The target was a peptidase S24/S26A/S26B/S26C domain-containing protein from Alphaproteobacteria.

Target sequence: MATGQSSFFEPPVPASALKHPDLRIQQVLCDAMEPTYRRGRDYVMVLPVDRYQYPSIYVIELCGEPIIRRVERRLDGRYEIMTDRKEYSNHFLTHQEFNDCVLGIVVADIKVRDERMIREVTQ

Starting minibinder: NSIKVEVDITGNERAYELLLKSFFPGRELTEEDIEAALKEIEKMLERIKEQVVRIILERALNQ

Computed backbone of the complex, before any changes:
Amino acid sequence: MATGQSSFFEPPVPASALKHPDLRIQQVLCDAMEPTYRRGRDYVMVLPVDRYQYPSIYVIELCGEPIIRRVERRLDGRYEIMTDRKEYSNHFLTHQEFNDCVLGIVVADIKVRDERMIREVTQ
Amino acid sequence: NSIKVEVDITGNERAYELLLKSFFPGRELTEEDIEAALKEIEKMLERIKEQVVRIILERALNQ
């Protein structure tokens, strides 16, 4: 029974069988995350999730629009929704409220340098 | 080419781990799985760079 290399000897899934994640690119459209992200210049790579993963930067839906915020679970179980720019107010959501509005987690920063515009930056 | 795009997995080891797991949902990663996913991540980053360049150029044409 060489063909009976039994089912408990299943090999690892080969690379050709990988499932590619549904990654999204989101432009930073607000200054709320300065200096971490620059409005109108930076992008983020977003992995869709339906719940909190770990302290990180997330995309959440506010009034029908995606916004980018730093999120941290507090000891009382609520999620603190923070901006990196000090002029904005922090907010708290319950576990259920966060799960209802989360769209994804930022997994990569996309930094853009346009050499046509470098001359203006270095003046 | 005048546009340079850099893509950095956010400086959190957990983001990298989450990405690796997304290629193999629901199971533990073997060393072979990790190597395969790393190669696919590199391909994905190159495609993303190209996509971002296209987005930027498209917006410049629409201004």

All structures and binding changes described here were computed predictions, not laboratory measurements.

## Trial 1: E17M + L38E

Binder residues E17, in helix 1, and L38, in helix 2, had no consistent contact with the target. Predicted binding after E17M + L38E was stronger, and this variant became the baseline. Neither new side chain engaged the target, although binder S2 gained a hydrogen bond to target E115. Contacts at the mutated positions did not explain the gain.

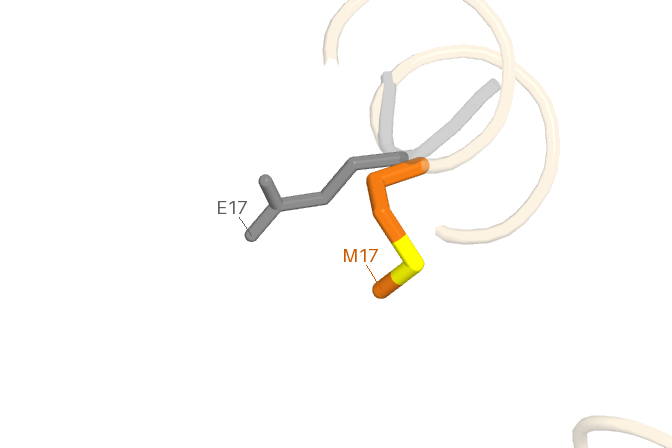
E17M, with the old side chain gray and the new one orange; target residues, blue in close-ups, are too distant to appear here. Throughout, dashed lines are the polar contacts of just the one model drawn; a bond that most other predictions lack is treated as absent in the text.

## Trial 2: K4Y

K4, in the binder's strand, paired through its backbone with target R113. The K4Y variant was predicted to bind less tightly than the baseline and was discarded. Tyrosine kept the pairing and packed against target R113 and I118, but binder F23 lost contact with target L18 and its backbone bond to target K19. Those distant losses may have outweighed the local gain.

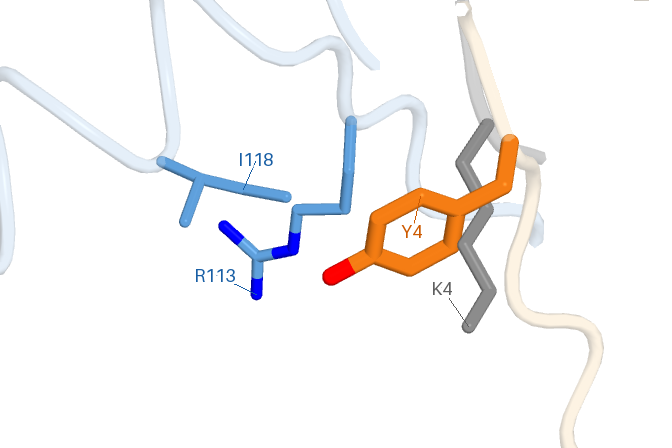
K4Y beside target R113 and I118.

## Trial 3: L19Q + F23W

In binder helix 1, L19 touched target L23, while F23 lay against target L18, H20 and P21 and bonded to the backbone of target K19. Modelled binding dropped sharply with L19Q + F23W, so the baseline stood. No reliable bound arrangement emerged. A polar amide at a hydrophobic contact or a larger ring against the target loop could each have been responsible.

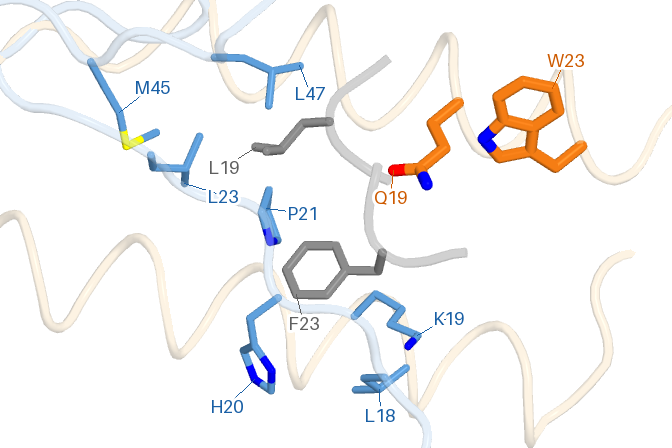
L19Q + F23W overlaid on the earlier pose, near target L18, H20, P21 and L23.

## Trial 4: R14Y + E40D

Binder R14, in helix 1, rested on target Y54. E40, in binder helix 2, touched target L18 and hydrogen-bonded to target H20. Computed binding after these mutations was weaker, and neither was kept. The tyrosine still met target Y54, but the aspartate made no lasting contact, and binder F23 lost part of its hold. Aspartate, one carbon shorter than glutamate, probably could not reach the histidine.

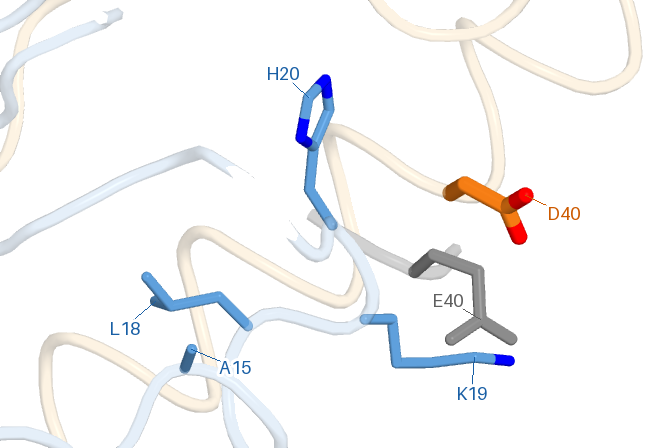
E40D with target A15, L18, K19 and H20.

## Trial 5: F23W + F24I

Binder F23 held the target's L18–P21 loop, and F24, just beyond helix 1, also touched target L18. The double mutant was predicted to bind far less tightly than the baseline and was dropped. Its position on the target was uncertain. A second large loss involving F23W suggested that tryptophan fitted poorly, although neither trial tested it alone.

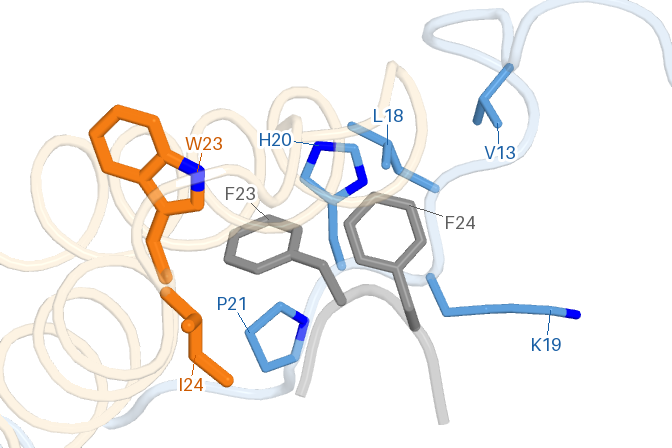
F23W + F24I superimposed on the earlier pose, with target V13 and L18 through P21.

## Trial 6: R14Y + A15H

In binder helix 1, R14 leaned on target Y54, while A15 touched target V107 and hydrogen-bonded through its backbone to that same tyrosine. Predicted binding fell steeply with R14Y + A15H, leaving the baseline unchanged. Both new rings packed against target Y54, and the histidine added hydrogen bonds to target Y54 and S56. However, binder S2 lost its bonds to target E115, and binder T10 left target V106. Accommodating the rings may have strained the strand pairing.

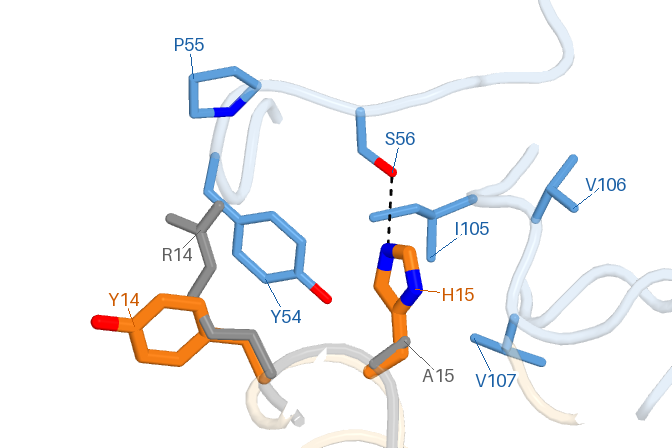
R14Y + A15H among target Y54, S56, I105 and V107.

## Trial 7: Q51M

Q51, in binder helix 2, lay against target I25. Binding after Q51M was predicted to be weaker, so glutamine stayed. Methionine contacted target V13 and A17 instead, and several contacts shifted elsewhere. Its new hydrophobic partners apparently did not make up for what was lost.

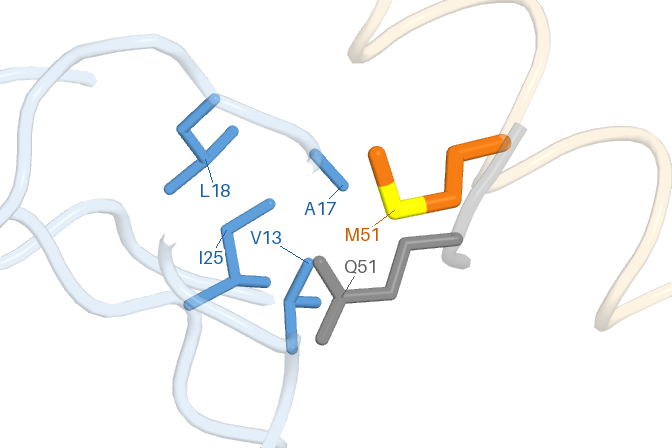
Q51M with target V13, A17, L18 and I25.

## Trial 8: A15V

Binder A15 offered only a methyl group to target V107, alongside its backbone bond to target Y54. The A15V variant was predicted to bind far more tightly than the baseline and replaced it. Valine gave up that hydrogen bond but reached both I105 and V107 of the target. Binder L19 also gained contact with target V107, and binder M44 with target H20, while a few other contacts lapsed. A compact, branched hydrophobic side chain probably filled space that alanine had left open, without the bulk or polarity of histidine.

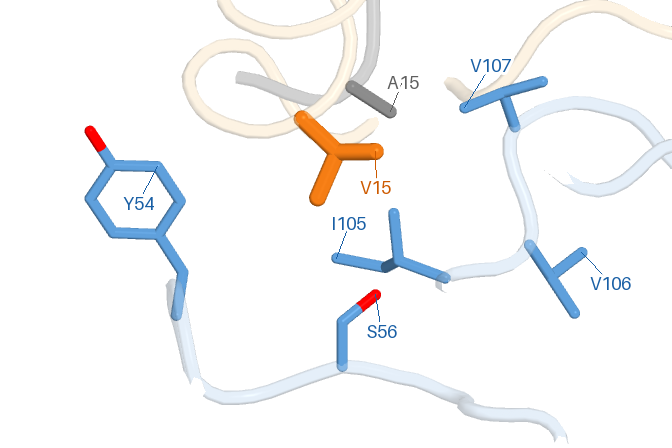
A15V facing target Y54, I105 and V107.

## Trial 9: E6F + F23Y

E6, in the binder's strand, paired with the backbone of target K111, and binder F23 sat against the target's L18–P21 loop. Modelled binding dropped greatly given E6F + F23Y, and both were discarded. The variant could not be placed with confidence. An aromatic ring on the strand or an added hydroxyl at the loop might have interfered, but their effects could not be separated.

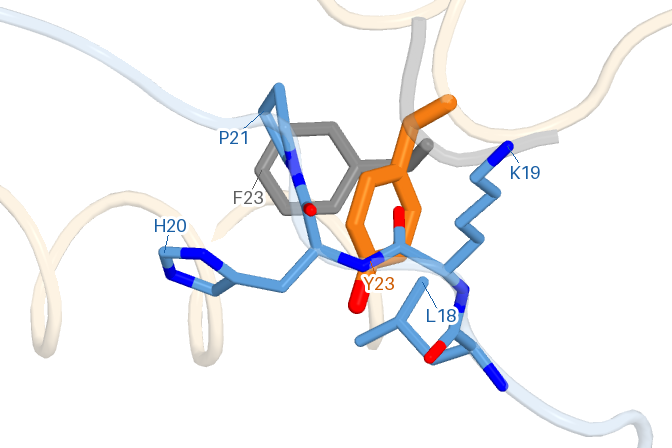
F23Y laid onto the earlier pose beside target L18 through P21.

## Trial 10: L18N + L19I

On binder helix 1, L18 contacted target L47, Q53 and I105, while L19 contacted target L23 and V107. Computed binding after L18N + L19I was much weaker, and both leucines stayed. There was no dependable pose to inspect. Asparagine would plausibly cover this largely hydrophobic patch poorly, and isoleucine, which branches closer to the backbone, may not have matched leucine's shape.

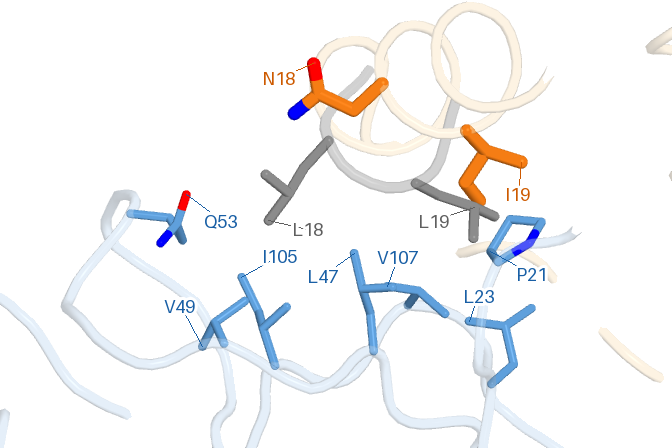
L18N + L19I near target L23, L47, Q53, I105 and V107.

## Trial 11: E6F + I48P

Binder E6 paired with target K111, and I48, in binder helix 2, nestled among target I25, M45 and I110. This variant was expected to bind far less tightly than the baseline and was set aside. Its placement was unresolved. Proline lacks the backbone NH needed for helical hydrogen bonding and may have distorted helix 2, though E6F had now accompanied two large losses and remained suspect.

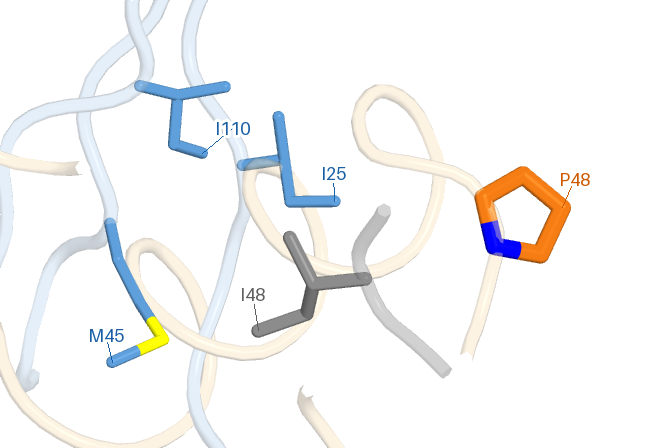
I48P overlaid on the earlier pose with target I25, M45 and I110.

## Trial 12: N12D + R27Y

Both positions lay in binder loops: N12 grazed target P55 and S56, and R27 had no regular partner. Predicted binding declined with N12D + R27Y, so neither was retained. The aspartate brushed only target P55, the tyrosine found no steady contact, and binder F23 and M44 both lost their packing against target H20. The cost may therefore have been indirect.

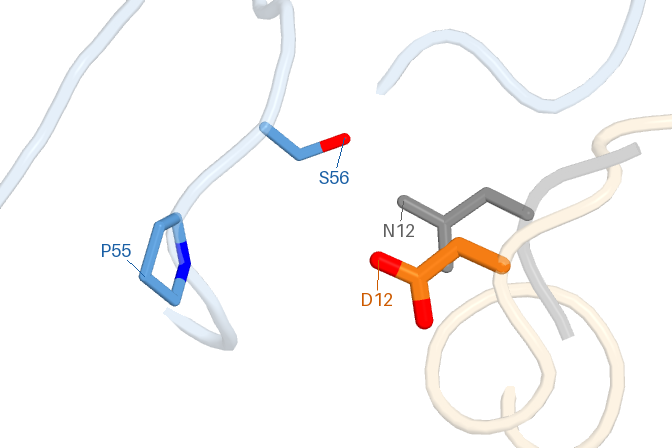
N12D beside target P55 and S56.

## Trial 13: L18A + F23Y

Binder L18 covered target L47, Q53 and I105, while binder F23 held the target's L18–P21 loop. Modelled binding after L18A + F23Y was weaker, and the baseline remained. The binder shifted, with alanine only skimming target L47 and tyrosine packing against target H20 alone. Binder F24 and P25 also lost their loop contacts. Reduced packing at both helix 1 positions probably loosened the fit.

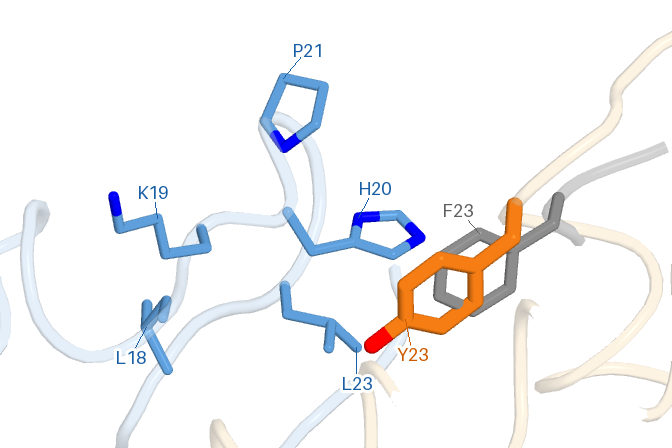
F23Y with target L18 through P21 and L23.

## Trial 14: I48T + R59E

In binder helix 2, I48 contacted target I25, M45 and I110, and R59 hydrogen-bonded to target Y43. The I48T + R59E variant was predicted to bind more tightly and became the baseline. Threonine, branched like isoleucine, kept all three partners, suggesting that a smaller side chain sufficed. Glutamate lost the hydrogen bond and only grazed target Q27 and Y43. These contacts did not explain the improvement, and neither mutation could be credited alone.

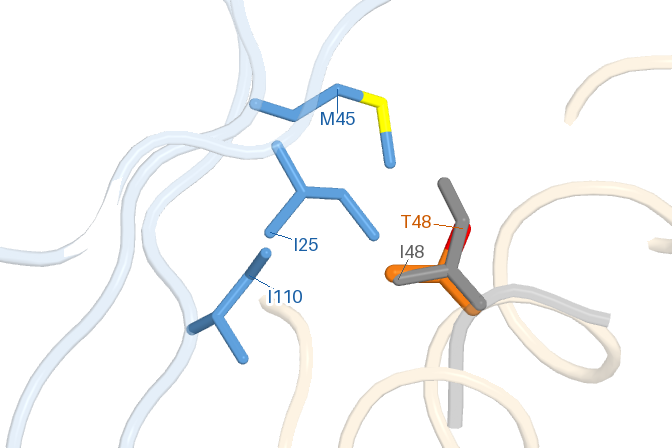
I48T among target I25, M45 and I110.

## Trial 15: V15Y + S22M

In binder helix 1, V15 fitted against target I105 and V107, and S22 against target P21 and L47. Computed binding fell sharply given V15Y + S22M, and the pair was rejected. No trustworthy pose resulted. Both mutations enlarged side chains already in contact with the target, so crowding was a plausible cause.

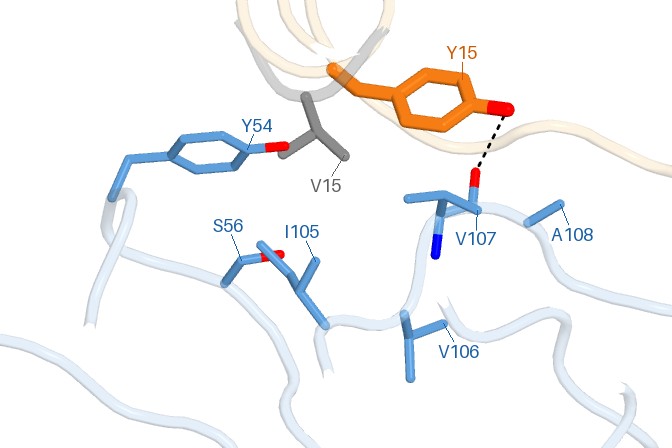
V15Y near target Y54, S56, I105 and V107.

## Trial 16: A37V + L45F

In binder helix 2, A37 lightly touched target L18, and L45 brushed target M45. Predicted binding after A37V + L45F was far weaker, so the baseline held. The variant's contacts could not be established. The larger side chains may have disturbed either the interface or the binder's own packing, since a light contact need not mean spare room.

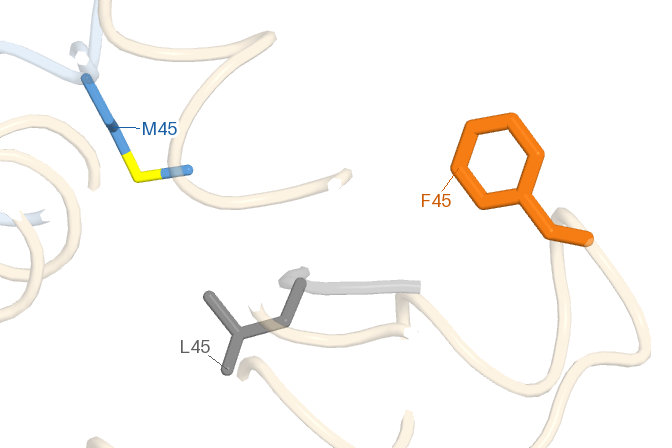
L45F superimposed on the earlier pose beside target M45.

## Trial 17: S2Y + T10L

S2 and T10 flanked the binder's strand, forming backbone hydrogen bonds with target E115 and V107, respectively; the threonine also packed against that valine. The S2Y + T10L variant was predicted to bind much less tightly than the baseline and was not kept. Its docking was uncertain. Replacing small polar residues with bulky ones may have unsettled the ends of the strand pairing.

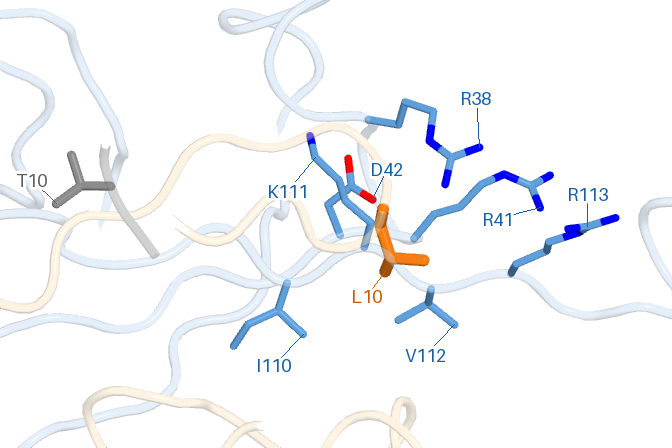
T10L laid onto the earlier pose, with target R38, R41, D42 and I110 through R113.

## What the predictions favored

The best design came from trial 14 and carried A15V + E17M + L38E + I48T + R59E. It was predicted to bind far more strongly than the starting design, with a confidently modelled interface.

Final sequence: NSIKVEVDITGNERVYMLLLKSFFPGRELTEEDIEAAEKEIEKMLERTKEQVVRIILEEALNQ

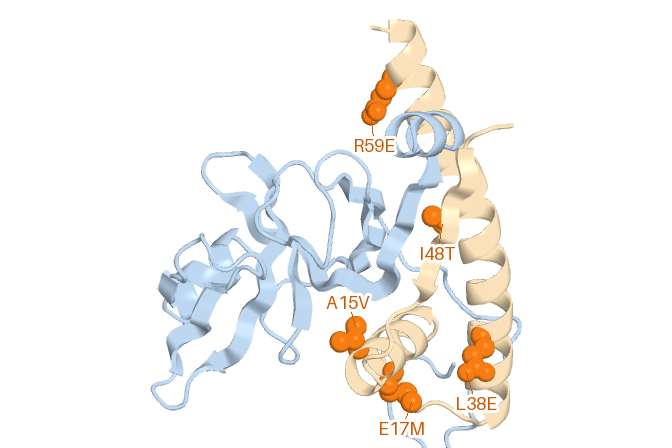
The final complex, with the target pale blue, the binder pale orange and the mutated side chains as orange spheres.

The predictions favored a binder that paired its backbone with the target's V107–E115 stretch through positions 2, 4, 6, 8 and 10. Although these bonds used the backbone, side chains still mattered: every variant with an aromatic residue or leucine at these positions fared worse. In the final model, binder K4 also formed a salt bridge with target E115.

Helix 1 did best with closely fitted hydrophobic side chains. Valine at binder position 15, against target I105 and V107, was the only gain traced to a single mutation. The preferred binder also kept leucines at 18 and 19, a small serine at 22, and phenylalanines at 23 and 24 against the target's L18–P21 loop. On helix 2, it used E40 to reach target H20, Q51 to cover target I25, and hydrophobic M44, V52 and I56 to pack across target L23, I25, Y43, I110 and V112. Binder position 48 accepted either isoleucine or threonine.

The predictions argued against rings at binder position 15, shorter or polar replacements for its two helix 1 leucines, larger rings at 23, proline at 48, and extra bulk at 37 and 45, though these warnings all came from paired mutations. Overall, they favored modest added packing that left the strand pairing and the hold on the target loop intact.